Scientist: The starting design is a nanobody against the ribonuclease P protein component from Crocinitomicaceae.

Target: MNQGFGKEYKLCSRKIIDALFNEGEGIKSYPFMIRYQITSLPKEIPFQIVITAPKRNFKRAVDRNRIKRLMREVFRKNRHQLEERLQKSNQQLALFIMYTGREMPDYSLIELKLQKALLKLNEALQIEN

Starting design: EVQLVESGGGLVQPGGSLRLSCAASGFTFSDYYMSWVRQAPGKGLEWIGRISTDGSPDYNPSLESLVTISRDNSKNTLYLQMNSLRAEDTATYYCARAQYPGGPWSELLDYWGQGTTVTVSS

Predicted complex (target, then binder):
Amino acid sequence: MNQGFGKEYKLCSRKIIDALFNEGEGIKSYPFMIRYQITSLPKEIPFQIVITAPKRNFKRAVDRNRIKRLMREVFRKNRHQLEERLQKSNQQLALFIMYTGREMPDYSLIELKLQKALLKLNEALQIEN
Amino acid sequence: EVQLVESGGGLVQPGGSLRLSCAASGFTFSDYYMSWVRQAPGKGLEWIGRISTDGSPDYNPSLESLVTISRDNSKNTLYLQMNSLRAEDTATYYCARAQYPGGPWSELLDYWGQGTTVTVSS
Repeated sequence: MNQGFGKEYKLCSRKIIDALFNEGEGIKSYPFMIRYQITSLPKEIPFQIVITAPKRNFKRAVDRNRIKRLMREVFRKNRHQLEERLQKSNQQLALFIMYTGREMPDYSLIELKLQKALLKLNEALQIEN
Repeated sequence: EVQLVESGGGLVQPGGSLRLSCAASGFTFSDYYMSWVRQAPGKGLEWIGRISTDGSPDYNPSLESLVTISRDNSKNTLYLQMNSLRAEDTATYYCARAQYPGGPWSELLDYWGQGTTVTVSS
């Protein structure tokens, strides 16, 4: 199983991001906000993702980059079910995940809470099958 | 430096109309979704709506019949037209720039103006 998190997984298309927010679905699982949409991607991969922390809550770039790094690591370790489901159904997913907490998180908080958020996402995608 | 300056607030009678303006500077205005948010005294933030880069608005459903958001990219200006105003519309009205297309989530609004106060009173 490929657990790499290369550049091809980064969602950069403004059209896809716009559609994600205008037409996509939302999941709110404090301290995470998720937008997602089954849609065609410009590459043959199961998903593309934005992982972010808001400038409004964390003014220093070093803090935002640390939050994003923690989120990427947890997502990377927990993406298997999502990826397997998308591959089996021949679907592609646009995904946006933002940390909405006000305080700097540690790894344990991110792991616990992001796992819960991803469980909700997998359940939602199971229904939309 | 990104700056957003709201104007056009003031005292208006119930049933009246008011147009707010937001002058934007320090960034390429036409590249960003923009939002209006309001805060009544002692209350939380209430998202009014957003407008896309090409001028397509999306509104809080509870306010959709009362408001119109527009923009003039040549003047770097965002507008909020409010009609049939009621006492409950008394609030400070904020213009904000969206980091992403956003919606009701204030976390997606990275720069805010100082606000302009609207008072609806007999």

How does it sit, numbering each chain sequentially?

Colleague: Its CDR3 residues Y100, P101, W105 and L108 cover a hydrophobic patch formed by target F21, M33, V50, F96 and M98. In CDR1, Y33 rests against target D18, while R50 in CDR2 hydrogen-bonds to target N22. All structures and binding effects here are computed, not measured.

Scientist: What happens to binding with G102Y and E107R?

Colleague: It is predicted to get much weaker. In CDR3, G102 grazes target F21, and E107 lies against target P54, M98 and T100. The variant has no reliable pose, so either replacement could be responsible.

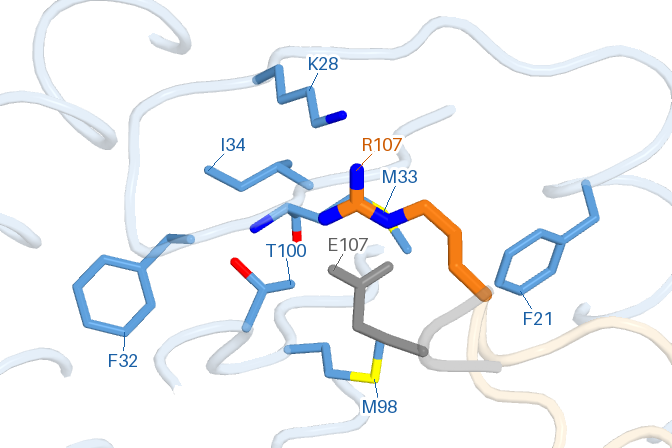
E107R overlaid on the earlier pose near target M98 and T100, with the old side chain gray, the new one orange and target residues blue. These views use one predicted model apiece and draw its polar contacts as dashes; only those that persist from model to model count as bonds in the text.

Scientist: What is the expected effect of D31W?

Colleague: Greatly diminished binding. D31 in CDR1 just reaches target R14, and with tryptophan the binder's placement becomes uncertain. A small acid may suit that positive neighbor better than a bulky ring.

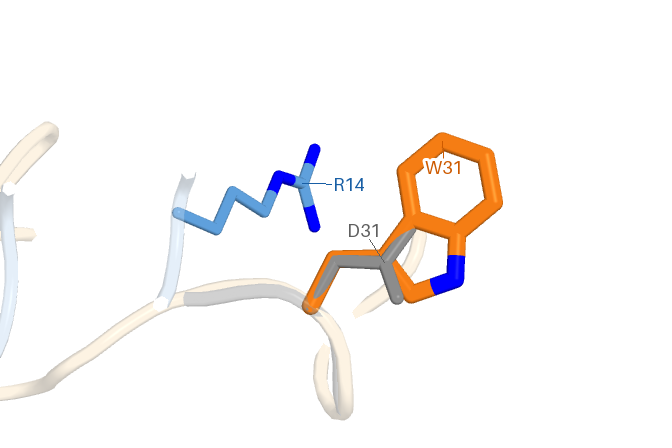
D31W overlaid on the earlier pose beside target R14.

Scientist: Does D58K with Q99E outperform the starting design?

Colleague: Yes, it is predicted to, and it becomes the working design. In CDR2, K58 brushes target N22, where D58 has no lasting contact. Position 99 in CDR3 has none either way. Binder D110 gains target K55, while binder Y100 and W112 lose target F21 and R56, respectively. These shifts don't clearly explain the gain.

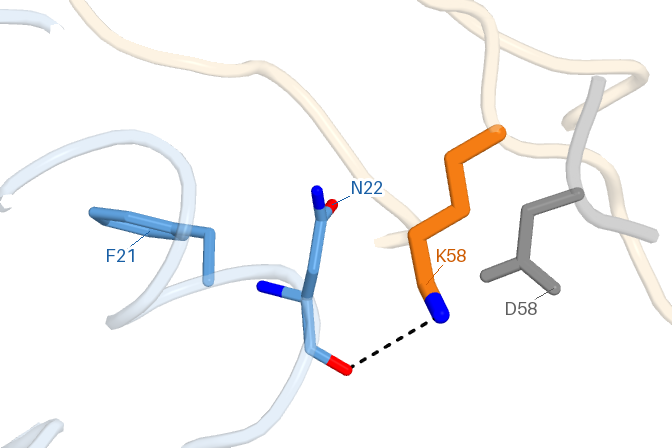
D58K near target F21 and N22.

Scientist: What happens if we go with P101Y?

Colleague: Predicted binding falls sharply. P101 nestles against I17 and F21 on a target helix, and tyrosine yields no dependable pose. Proline's compact ring may both fit there and shape the loop.

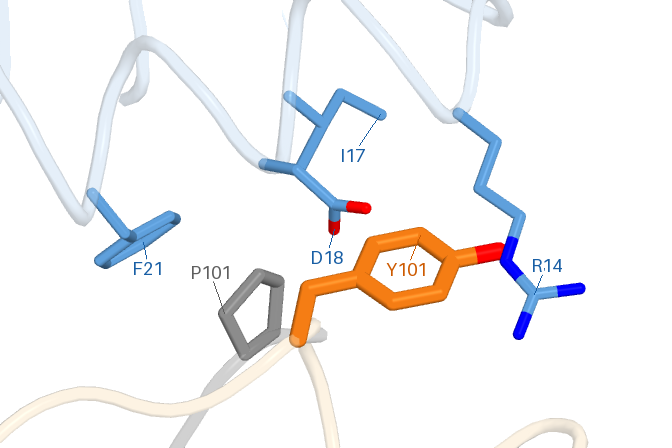
P101Y beside target I17, D18 and F21.

Scientist: What should I expect from S30Q with P101I?

Colleague: Weaker predicted binding. Q30 in CDR1 loses serine's faint contact with target R14, and I101 meets target D18 and F21 instead of I17 and F21. Binder E99 gains a hydrogen bond to target K55's backbone, but binder Y100 leaves target I17 and binder S106 loses its backbone bond to target R56. The replacements' effects can't be separated.

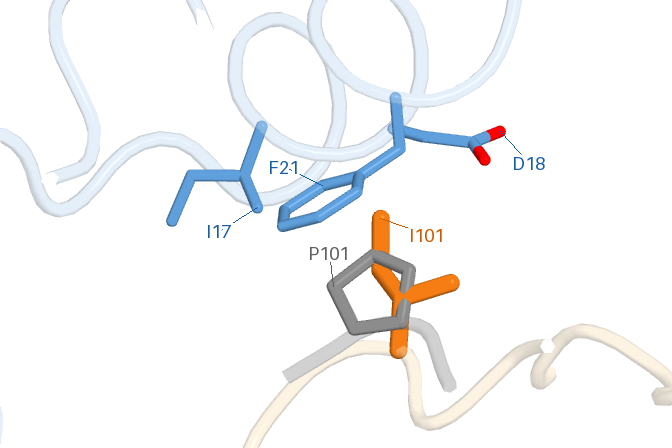
P101I with target I17, D18 and F21.

Scientist: Does T53A with P101R outperform the working design?

Colleague: No, it is predicted to do far worse. T53 in CDR2 only skims target R14, and the variant cannot be placed reliably. Trading proline for a long, charged side chain beside target I17 and F21 may hurt, though T53A could contribute.

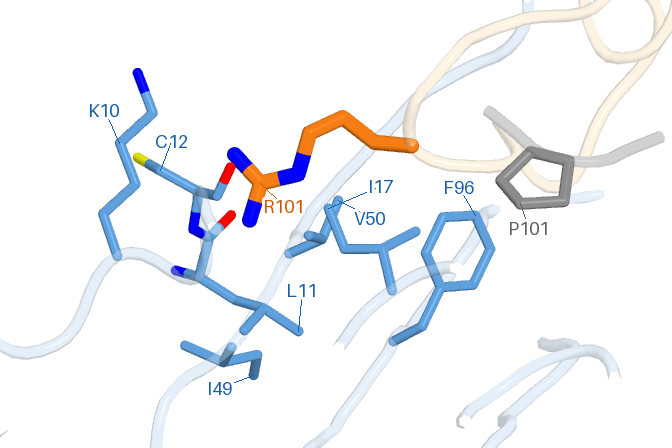
P101R overlaid on the earlier pose near target I17, V50 and F96.

Scientist: What happens with Y33R and Y100T?

Colleague: Modelled binding gets much weaker. Binder Y33 hydrogen-bonds to target D18, while binder Y100 covers target I17, V50, T52 and F96. No convincing pose remains, and losing either ring could be the reason.

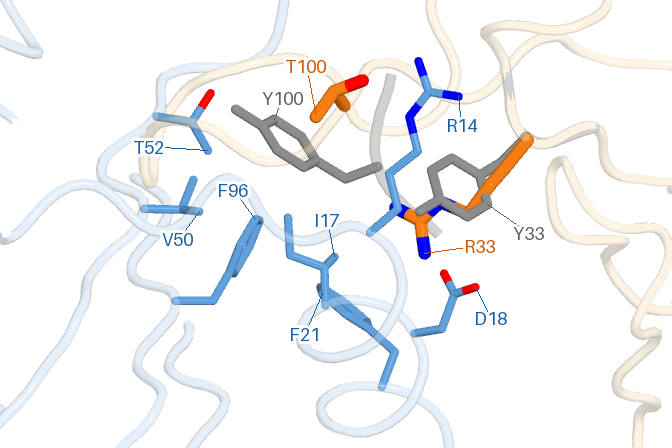
Y100T and Y33R overlaid on the earlier pose near target I17, D18, V50 and F96.

Scientist: What is the expected effect of L108R?

Colleague: A large loss of binding. Binder L108 sits among target F21, F96 and M98. Arginine gives no trustworthy pose, plausibly because burying a charge among nonpolar side chains is costly.

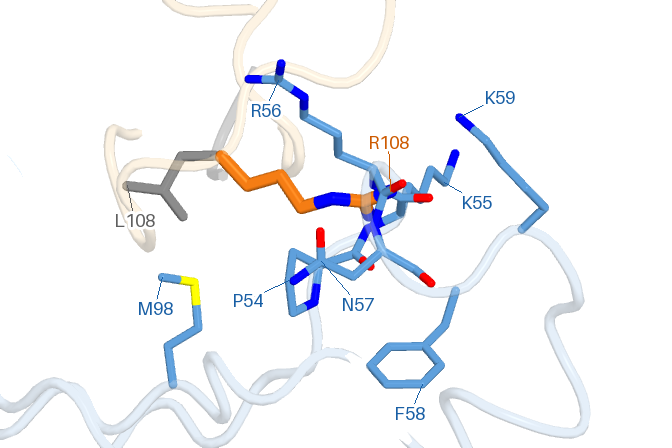
L108R overlaid on the earlier pose near target P54, R56 and M98.

Scientist: Does S106V outperform the working design?

Colleague: No, they are predicted to perform alike, so serine stays. S106 in CDR3 hydrogen-bonds to target R56 through its backbone and side chain, whereas valine merely grazes it. Those bonds appear dispensable.

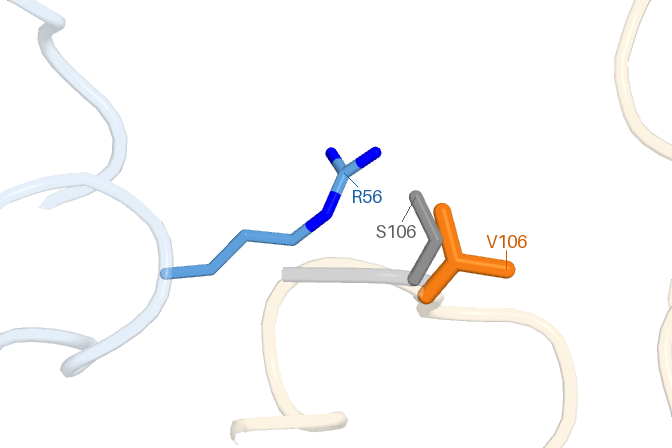
S106V beside target R56.

Scientist: What happens with K58V and D110Y?

Colleague: Predicted binding drops steeply. Binder K58 lightly touches target N22, and D110 in CDR3 lies against target K55. The new pose is uncertain. Removing an acid beside lysine could matter, but neither replacement is tested alone.

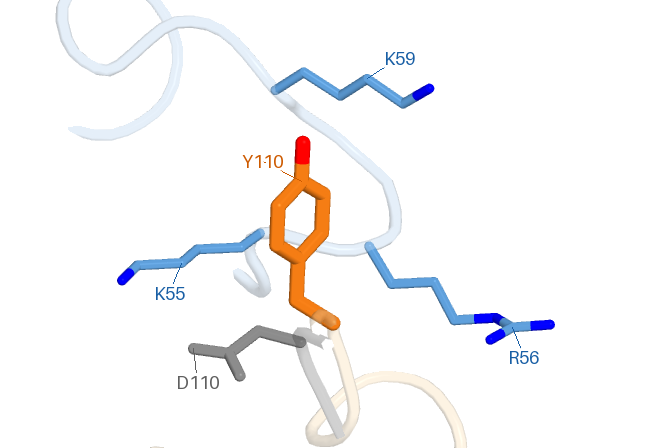
D110Y near target K55, R56 and K59.

Scientist: Briefly, what should S106L do?

Colleague: It is expected to enhance binding, and it joins the working design. Leucine gives up serine's hydrogen bonds and only brushes target R56. Valine does the same without a gain, so the contacts don't explain this.

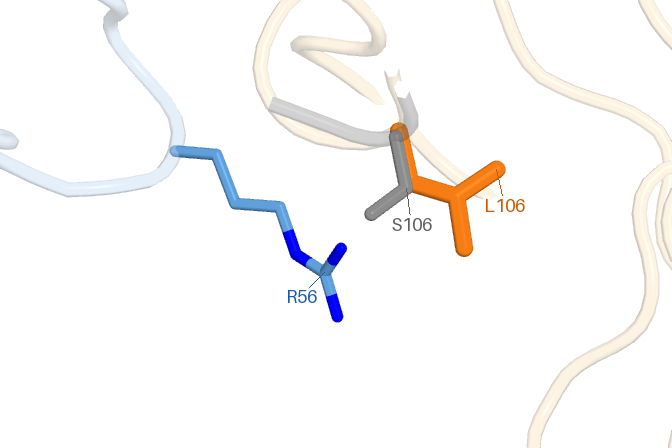
S106L beside target R56.

Scientist: Does P101W outperform that design?

Colleague: No, it falls far behind in predicted binding. Proline's fit against target I17 and F21 gives way to an unreliable pose. As with tyrosine, the ring may be too large, or the loop may need proline's rigidity.

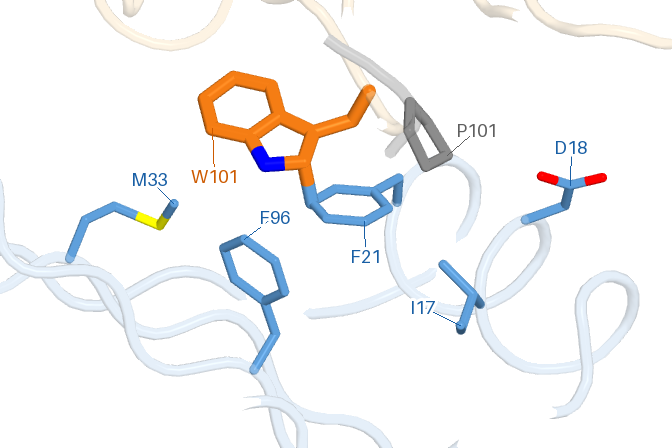
P101W among target I17, F21, M33 and F96.

Scientist: What happens with Y33F and L106F?

Colleague: Binding is predicted to weaken. Lacking the hydroxyl, binder F33 loses the hydrogen bond to target D18 and hardly reaches it. Binder F106, like leucine, skims target R56, and binder W105 loses target F21. The missing hydroxyl is a plausible cause, though it isn't isolated.

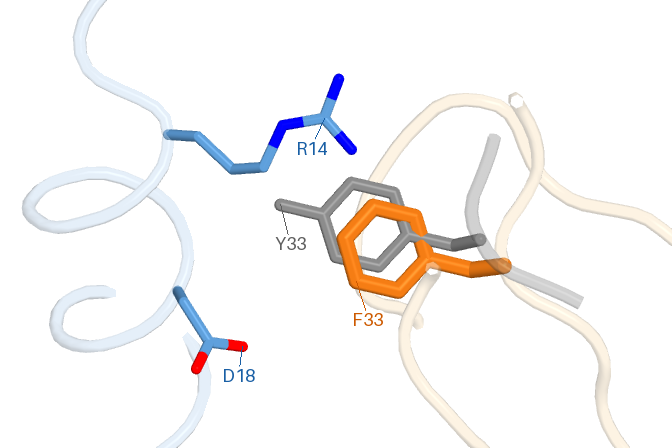
Y33F near target R14 and D18.

Scientist: What is the expected effect of Y100N?

Colleague: Much weaker binding. The binder's tyrosine spans target I17, V50 and F96, and asparagine leaves no dependable pose. It is probably too small and polar for that surface.

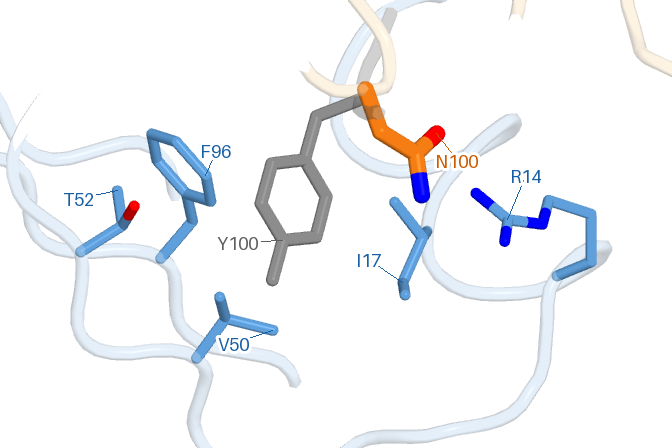
Y100N with target I17, V50, T52 and F96.

Scientist: Does K58Y with W105P outperform the working design?

Colleague: Yes, predicted binding improves, and both are carried forward. Where lysine only grazes target N22, binder Y58 rests against it and hydrogen-bonds to its backbone. Binder P105 meets target M33 and M98, replacing tryptophan's contacts with target F21, M33 and R35.

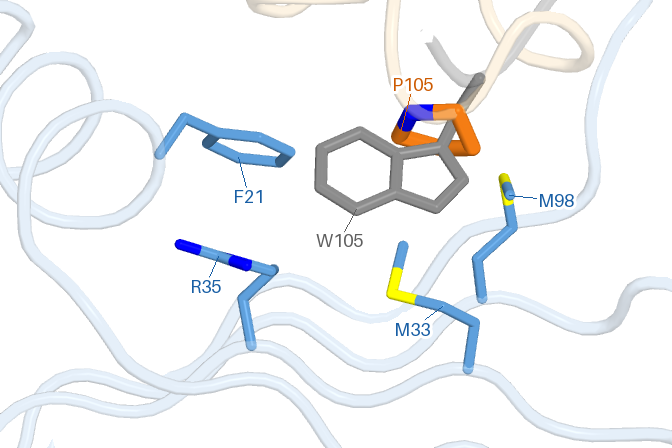
W105P near target F21, M33, R35 and M98.

Scientist: What happens with the reversal Y58K alone?

Colleague: Modelled binding weakens. Lysine loses the backbone hydrogen bond and close fit at target N22, suggesting that tyrosine contributes through them.

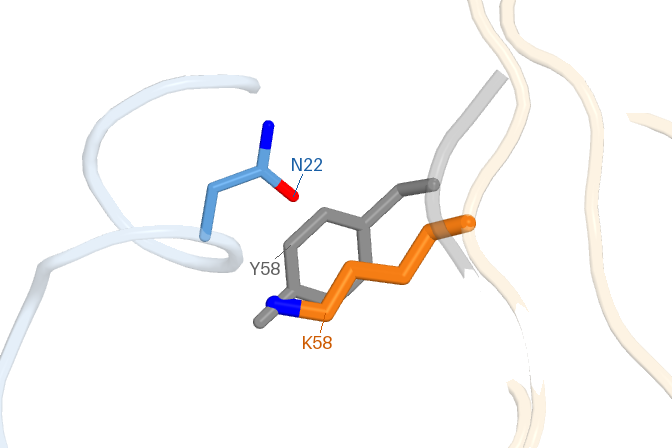
Y58K beside target N22.

Scientist: And the expected effect of the other reversal, P105W?

Colleague: Diminished binding. Tryptophan keeps proline's partners, target M33 and M98, and adds target F21, I34, R35 and F96. Binder T53 also gains a hydrogen bond to target R14, and binder E107 meets target M98. Broader contact doesn't explain a loss; proline may instead favor a useful loop shape.

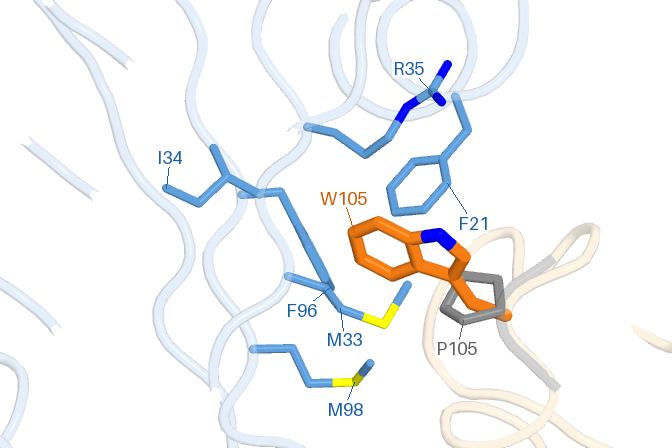
P105W among target F21, M33, R35, F96 and M98.

Scientist: Does G103T outperform the working design?

Colleague: No, it is predicted to underperform by a wide margin. G103 in CDR3 has no lasting target contact, while threonine hydrogen-bonds to target F21's backbone. Binder P101 gains target R14 and D18, and binder G102's backbone bonds to that aspartate. However, binder Y33 and Y58 lose their close fit with target D18 and N22, and binder R50 loses its bond to target N22. CDR3 seems to gain at the other loops' expense.

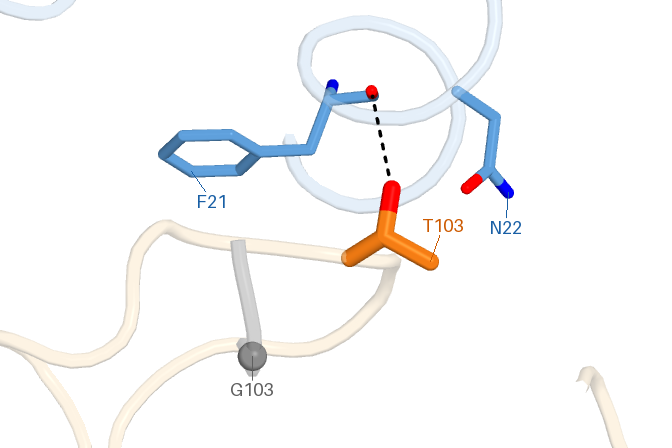
G103T near target F21 and N22, with the old binder overlaid on the new pose.

Scientist: Which design is best overall?

Colleague: The one carrying D58Y, Q99E, W105P and S106L. It is predicted to bind far better than the start, with a confidently modelled interface, although binder R97 sits near the like-charged target K55.

Final design: EVQLVESGGGLVQPGGSLRLSCAASGFTFSDYYMSWVRQAPGKGLEWIGRISTDGSPYYNPSLESLVTISRDNSKNTLYLQMNSLRAEDTATYYCARAEYPGGPPLELLDYWGQGTTVTVSS

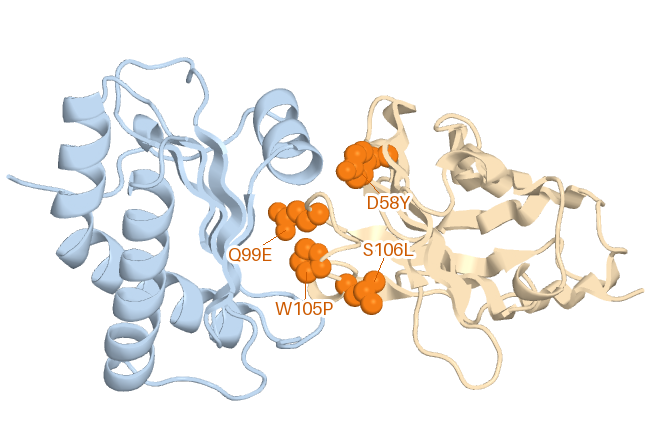
The whole final complex, with the target pale blue, the binder pale orange and side chains that differ from the start as orange spheres.

Scientist: What does this target want from a binder?

Colleague: The predictions favor a hydrophobic CDR3 surface: aromatic Y100 against target I17, V50 and F96, compact P101 against target I17 and F21, P105 against target M33 and M98, and aliphatic L108 against target F21, F96 and M98. Alongside it, they favor hydrogen-bonding side chains, with binder Y33 facing target D18 and binder R50 and Y58 facing target N22. Leucine is preferred at binder position 106, for unclear reasons. More tentatively, they support keeping binder D31 and D110 near target R14 and K55.

They argue against bulk at binder positions 31 and 101, a small polar residue at 100, a positive charge at 108, and threonine in place of glycine at 103. Extra contact from one loop is not favored when it comes with weaker contact from the others.